Substitutions in a helical minibinder against ribosomal protein uL22

A phenylalanine, the only aromatic residue of the site, lies among aliphatic and charged side chains on a largely helical surface of the large ribosomal subunit protein uL22 from the Patescibacteria group. All structures and effects on binding described here were computed rather than measured.

Target sequence: MAFEAKLKYLRISPRKVRLVADLVRGKKADEAQAILGFTVKRACLPVLKLLNSALANAKDVAQKDGSTLFISKITVDEGPTLKRILPRAKGKADRMMKRSSHITLVLDEKWPETEKVKKSKKVLNKKEESVVTDGENK

Starting binder sequence: DDDEDIEELIEELIRNFIYYVKKYKEAKKQGDPKRARKALYLVKLLYEALLTLMKKYEKLLEKRKKNQ

Predicted structure:
């Protein structure tokens, strides 16, 4: 099952956002959170918030946390560009382009494509997992 | 322009890498395996991110040299 979150009209250029997206593409969700948290660059925070939104959807809908999810897709599309002319001290007229970005982030389970569905084991693992994972301390 | 953003990110990740290597060494000295494992995990994540950025940076530097 895939969990999607989108952020539209982010007022950061797609090139800057793609730099961050490339860092986290294919990473586990908790690893991506750590990577994004190491920096305070403007593009990192919106991507982190978007990741957290997708994780919240996964928890609400399927009760899955970030340890079992990875970023299967993160795409950055160009949004509307606002063109402005800025006066300069040197008397040159510069065109300032206020670029924006649309980000799509998809979380997926660590799912091997070749592995068959094991419904009876899935039920048994649910019982064992609730005993084991609840005892983990920070 | 674009190189400045990636350079700043690389520098920030290097500072974090050095910081968590220190934390790892401190945790080992104190005999705190929980802290040591956490620090080592973060060091590994930072190393992988740095490799990714450094590859992108090398390509950008090649383009800049060709344009000069």
């Amino acid at each position: 099952m895939a969990f999607e979150a989108k952020l539209k009209y982010l007022r950061i250029s797609p090139r800057k956002v793609r730099l961050v997206a490339d860092l986290v593409r294919g990473k586990k969700a908790d690893e991506a959170q750590a990577i994004l948290g190491f920096t305070v660059k403007r593009a990192c925070l919106p991507v982190l918030k978007l990741l957290n939104s997708a994780l919240a959807n996964a928890k609400d809908v399927a009760q899955k946390d970030g340890s079992t999810l990875f970023i299967s897709k993160i795409t950055v599309d160009e949004g509307p560009t606002l063109k402005r002319i800025l006066p300069r001290a040197k008397g040159k007229a510069d065109r300032m382009m206020k670029r924006s970005s649309h980000i799509t982030l998809v979380l997926d389970e660590k799912w091997p494509e070749t592995e068959k569905v094991k419904k009876s084991k899935k039920v048994l693992n649910k019982k064992e997992e609730s005993v084991v994972t609840d005892g983990e301390n920070k | 322009d674009d190189d400045e953003d990636i350079e700043e990110l690389i520098e920030e990740l290097i500072r974090n890498f050095i910081y968590y290597v220190k934390k790892y060494k401190e945790a080992k000295k104190q005999g705190d395996p929980k802290r040591a494992r956490k620090a080592l995990y973060l060091v590994k994540l930072l190393y992988e991110a740095l490799l990714t950025l450094m590859k992108k940076y090398e390509k950008l530097l090649e383009k800049r040299k060709k344009n000069q």

The starting binder, 68 residues with two helices, could not be placed confidently on the target. Each candidate was made from, and compared with, the best design up to that point, termed the parent.

D2E + E12T + L53M was expected to enhance affinity. A defined complex emerged, in which binder Glu2 formed a salt bridge with target Arg15, Thr12 lay against target Val40, and Met53 met target Leu23. Charge pairing and nonpolar packing may both have helped, but their contributions could not be separated. This candidate became the parent.

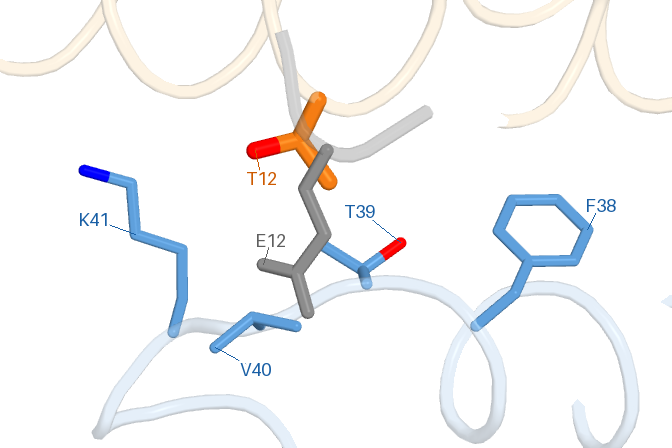
E12T near target Phe38, Thr39, Val40 and Lys41, with the old side chain in gray, the new one in orange and target residues in blue. Here and below, any dashes link polar atoms that lie close in one sampled model; some don't hold up in repeat predictions, and the text doesn't count them.

L9M, in the first helix, was also predicted to enhance affinity and was retained. Methionine kept the leucine's contacts with target Leu23 and Lys41 and added Thr39, while binder Met53 gained target Leu19. A longer, flexible chain probably fitted this nonpolar patch more closely.

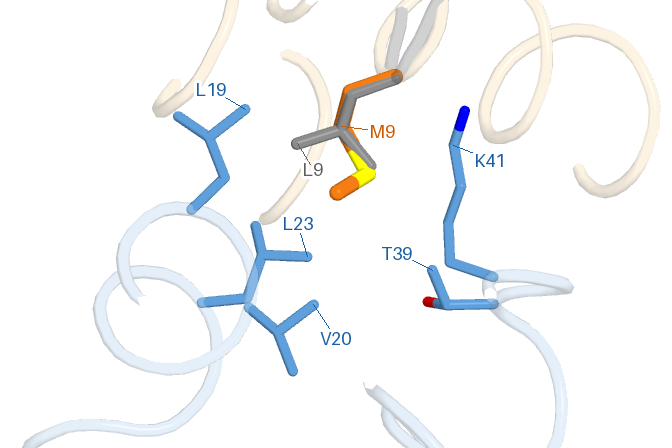
L9M among target Leu19, Val20, Leu23, Thr39 and Lys41, with the old binder laid onto the new pose.

For M53W, in the second helix, a large reduction in affinity was expected. Binder Met53 had rested on target Leu19 and Leu23, whereas the tryptophan candidate had no reliable placement. The rigid indole was presumably too bulky here.

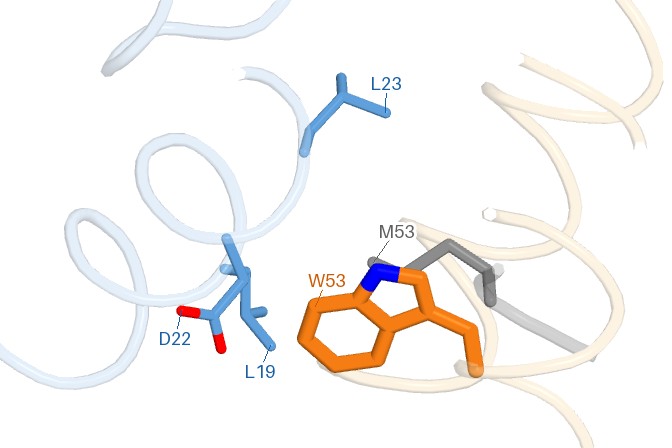
M53W beside target Leu19, Asp22 and Leu23.

L42R left predicted affinity essentially unchanged and was not adopted. The leucine had only grazed target Ala34 and Phe38; arginine packed against Phe38, as binder Tyr20 now did. Losses may have offset these gains, since binder Met9 left target Thr39 and binder Leu13 left Phe38.

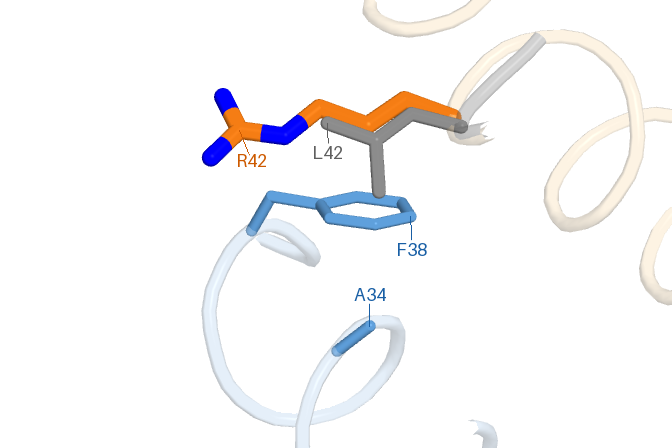
L42R beside target Ala34 and Phe38.

D1Y was expected to reduce affinity. Both aspartate and tyrosine at the binder's N-terminus made only marginal contact with target Arg15, so the contacts did not explain the decline.

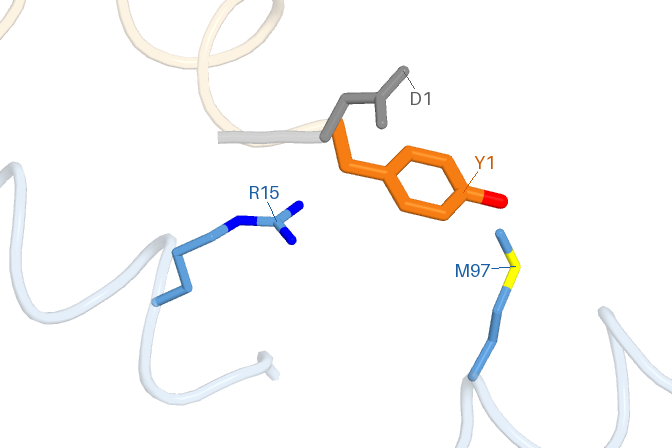
D1Y near target Arg15 and Met97.

With I6S + M9Y, expected affinity fell sharply. Binder Ile6 had covered target Leu19, and Met9 had spanned target Leu23, Thr39 and Lys41, but the model no longer settled on a pose. Serine may have offered too little nonpolar surface, or tyrosine too much bulk.

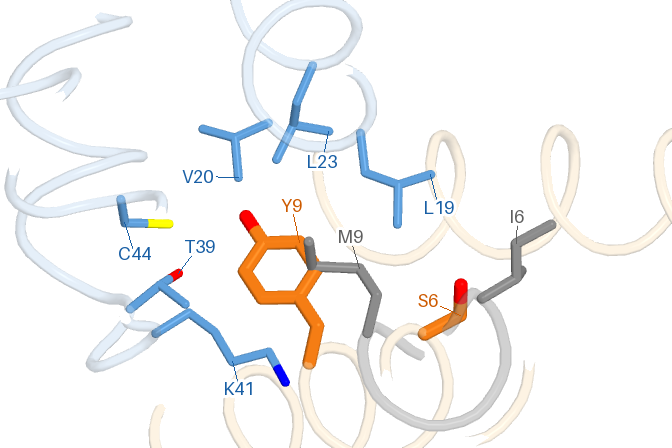
I6S + M9Y near target Leu19, Val20, Leu23, Thr39 and Lys41.

L45S + L46M was likewise expected to reduce affinity greatly. Both binder leucines had packed against target Phe38, with Leu45 also reaching Glu31, and the candidate lacked a dependable pose. Stripping hydrophobic cover from the ring was a plausible cause, although neither substitution was tested alone.

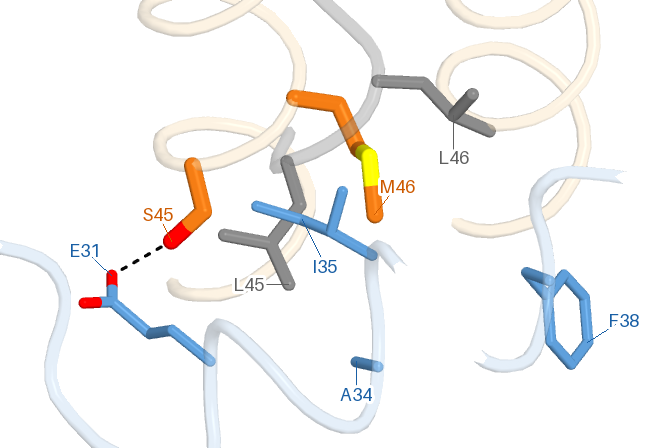
L45S + L46M near target Glu31, Ala34, Ile35 and Phe38.

Enhanced affinity was predicted for L42R + A49N, which became the parent. Binder Ala49 had scarcely reached target Leu23; asparagine packed against it and hydrogen-bonded to target Lys27. Arg42 again met target Phe38, with the same losses at binder Met9 and Leu13 as before. Because L42R alone had been neutral, the gain most likely came from Asn49.

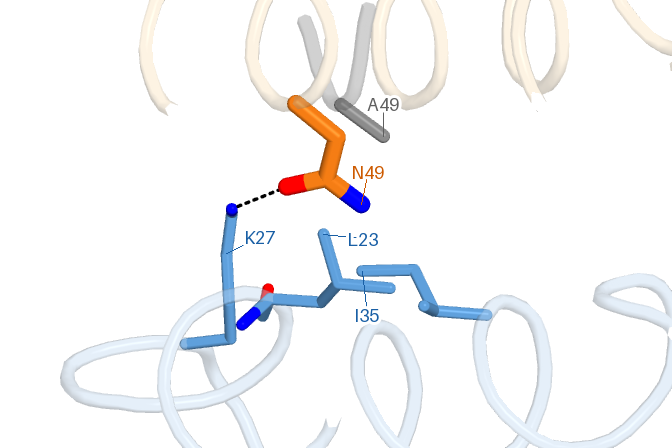
A49N beside target Leu23, Lys27 and Ile35.

N49Q was expected to reduce affinity substantially. Glutamine still touched target Leu23 and added Ile35, but the hydrogen bond to Lys27 disappeared. The extra methylene apparently carried the amide out of position, and added packing did not compensate.

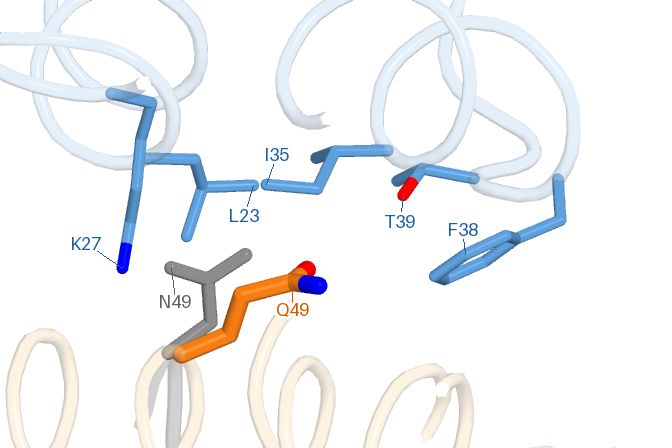
N49Q among target Leu23, Lys27, Ile35, Phe38 and Thr39.

M9I + K44R + L45K brought a steep drop in predicted affinity. In the parent, binder Met9 contacted target Leu19, Leu23 and Lys41, Leu45 contacted target Glu31, Ile35 and Phe38, and Lys44 only brushed Glu31. The candidate could not be positioned with confidence. A shorter, branched residue at 9 or a charge at 45 could have disrupted this packing.

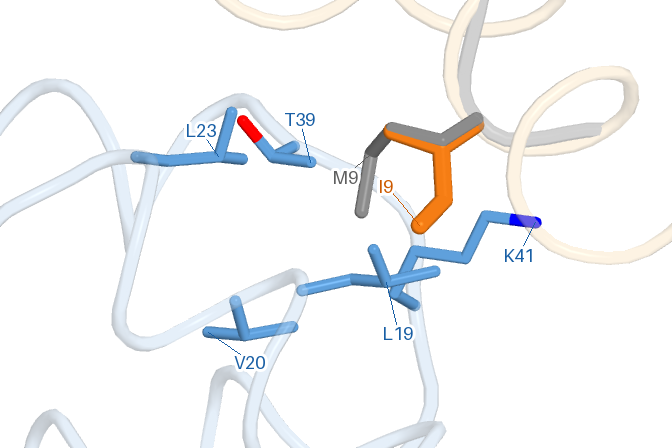
M9I near target Leu19, Val20, Leu23, Thr39 and Lys41, with the variant laid onto the earlier design's pose.

A large reduction in affinity was also expected from T12I + E48M. Isoleucine packed against target Lys41, which the threonine had only skimmed along with Thr39 and Val40. Methionine, however, gave up the salt bridge from binder Glu48 to target Lys27 and found no stable partner. That loss may have contributed, but its effect was not isolated.

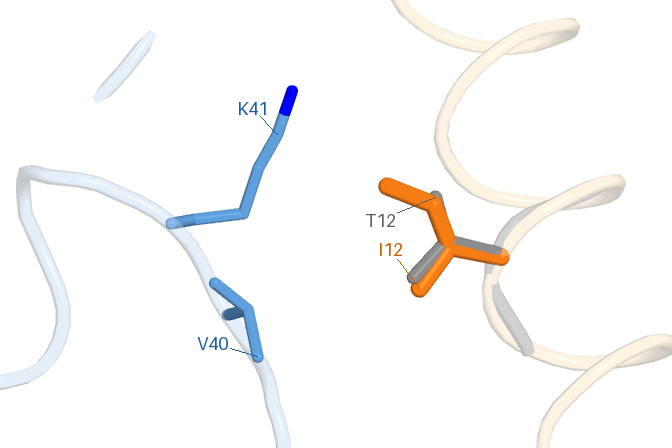
T12I beside target Val40 and Lys41, with the old binder laid onto the new pose.

R42E was predicted to reduce affinity severely. Binder Arg42 had lain against target Phe38, and with glutamate the pose became uncertain. Since leucine and arginine had both been tolerated, the position seemed to accept a side chain able to cover an aromatic ring, but not a carboxylate.

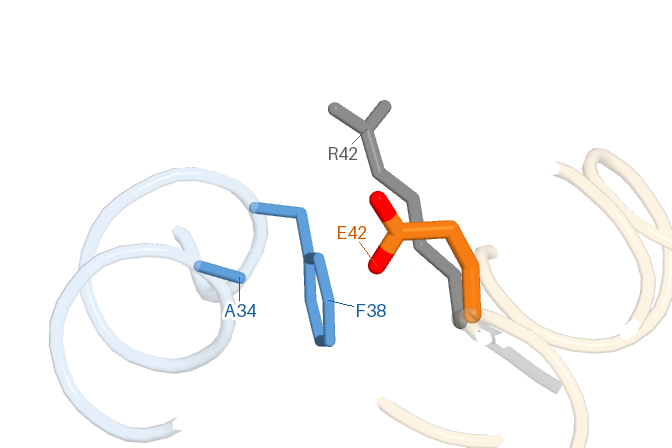
R42E beside target Ala34 and Phe38.

D5Q lowered expected affinity. Binder Asp5 had formed a salt bridge with target Arg15 and packed against Lys16, whereas glutamine merely rested on Arg15. The pairing of binder Glu48 with target Lys27 also lapsed. This basic end of the site appeared to prefer a negative charge.

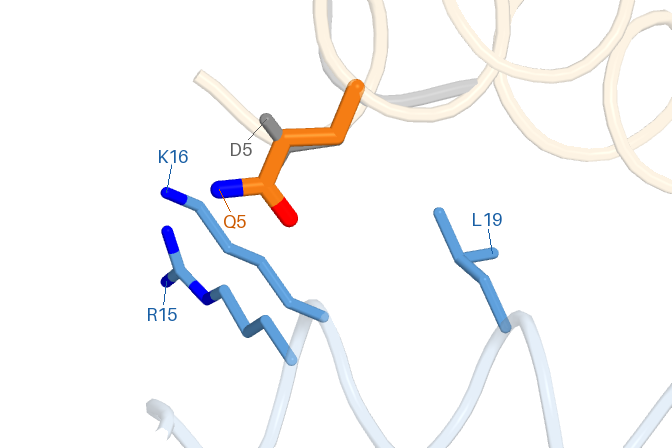
D5Q near target Arg15, Lys16 and Leu19, with the old binder laid onto the new pose.

D1S + K66R was expected to enhance affinity and was carried forward. Serine, like aspartate, hardly touched target Arg15, and neither residue at binder position 66 engaged the target steadily. The contacts did not account for the gain, which came despite loss of the salt bridge between binder Glu48 and target Lys27.

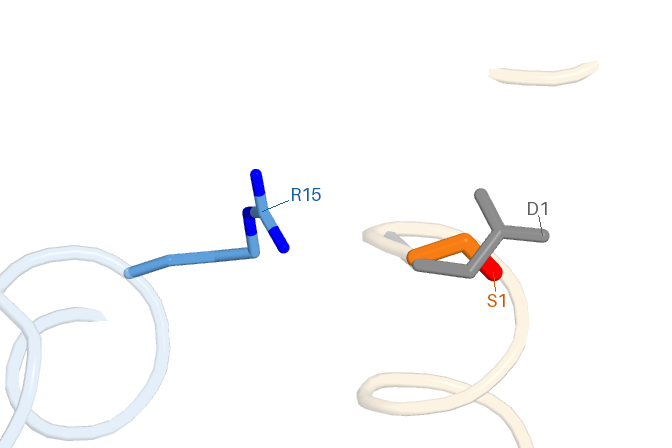
D1S near target Arg15.

For D5N + K44P, predicted affinity was much reduced. Binder Asp5 had paired with target Arg15, Lys44 had been barely within reach of target Glu31, and no trustworthy pose remained. Asparagine removed the charge, as glutamine had, while proline may have distorted the second helix.

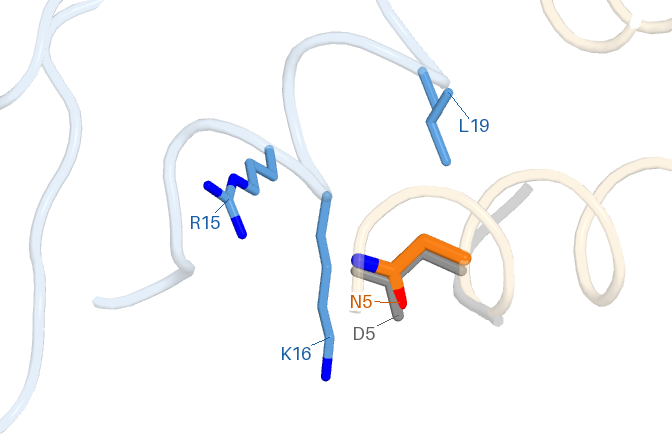
D5N near target Arg15, Lys16 and Leu19.

Y20I + L45E was expected to reduce affinity markedly. Isoleucine lost the tyrosine's contact with target Phe38, and Glu45 gave up target Ile35 and Phe38 while sitting close to the like charge of Glu31. Binder Arg42 also left Phe38, and binder Asn16 traded its hydrogen bond to that residue's backbone for packing. New contacts from binder Leu13 to target Leu23 and from binder Tyr41 to target Glu31 were evidently insufficient.

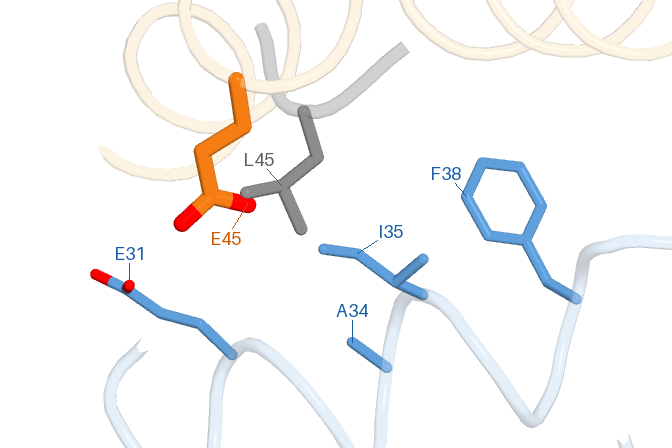
L45E among target Glu31, Ala34, Ile35 and Phe38.

E8D + E58A was expected to enhance affinity and became the parent. Binder position 8 stayed at the fringe of target Lys41, and position 58 had no persistent target contact before or after. The contacts offered no explanation.

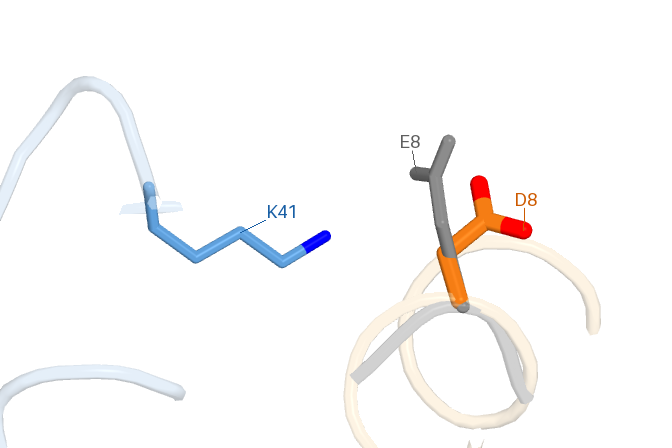
E8D near target Lys41, with the old binder laid onto the new pose.

I6K + T52D produced a large predicted reduction in affinity. Lysine barely reached target Leu19, which the isoleucine had packed against, and binder Met53 lost Leu19 too. Asp52 lost the threonine's slight contact with target Asp22, and binder Lys56 came close to the like charge of target Arg25. Both the uncovered leucine and charge repulsion may have contributed.

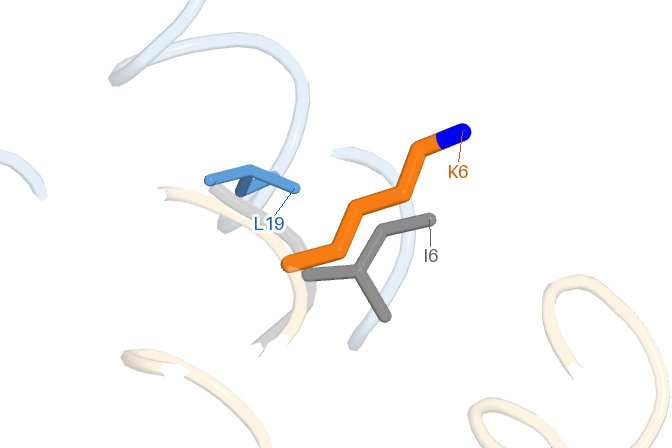
I6K beside target Leu19, with the old binder laid onto the new pose.

The best design overall carried D1S + D2E + E8D + L9M + E12T + L42R + A49N + L53M + E58A + K66R. It had a confidently modelled interface, in which binder Glu48 again paired with target Lys27, and was expected to bind far more strongly than the starting design.

Final binder sequence: SEDEDIEDMIETLIRNFIYYVKKYKEAKKQGDPKRARKALYRVKLLYENLLTMMKKYAKLLEKRKRNQ

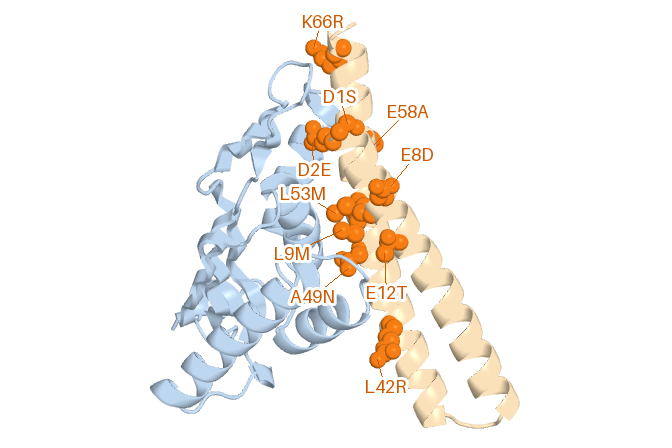
The final complex, with the target in pale blue, the binder in pale orange and side chains that differ from the start as orange spheres.

The predictions favored a binder that covered two nonpolar patches. Target Leu19 and Leu23 were met by binder Ile6, Met9 and Met53, with flexible methionine preferred over leucine at 9 and over tryptophan at 53. Target Phe38 was surrounded by binder Tyr20, Arg42, Leu45 and Leu46, and its backbone hydrogen-bonded to binder Asn16. Around these patches, the models favored matched polar partners on the binder: an acid at 5 for target Arg15, the short amide of Asn49 and an acid at 48 for target Lys27, and Lys56 opposite target Asp22.

The clearest things to avoid, according to the predictions, were a bulky ring at binder position 53, a longer amide at 49, an acid at 42 and loss of the charge at 5. Polar or charged residues at 6 and 45, and proline within the second helix, were also disfavored, although these were tested only alongside other substitutions.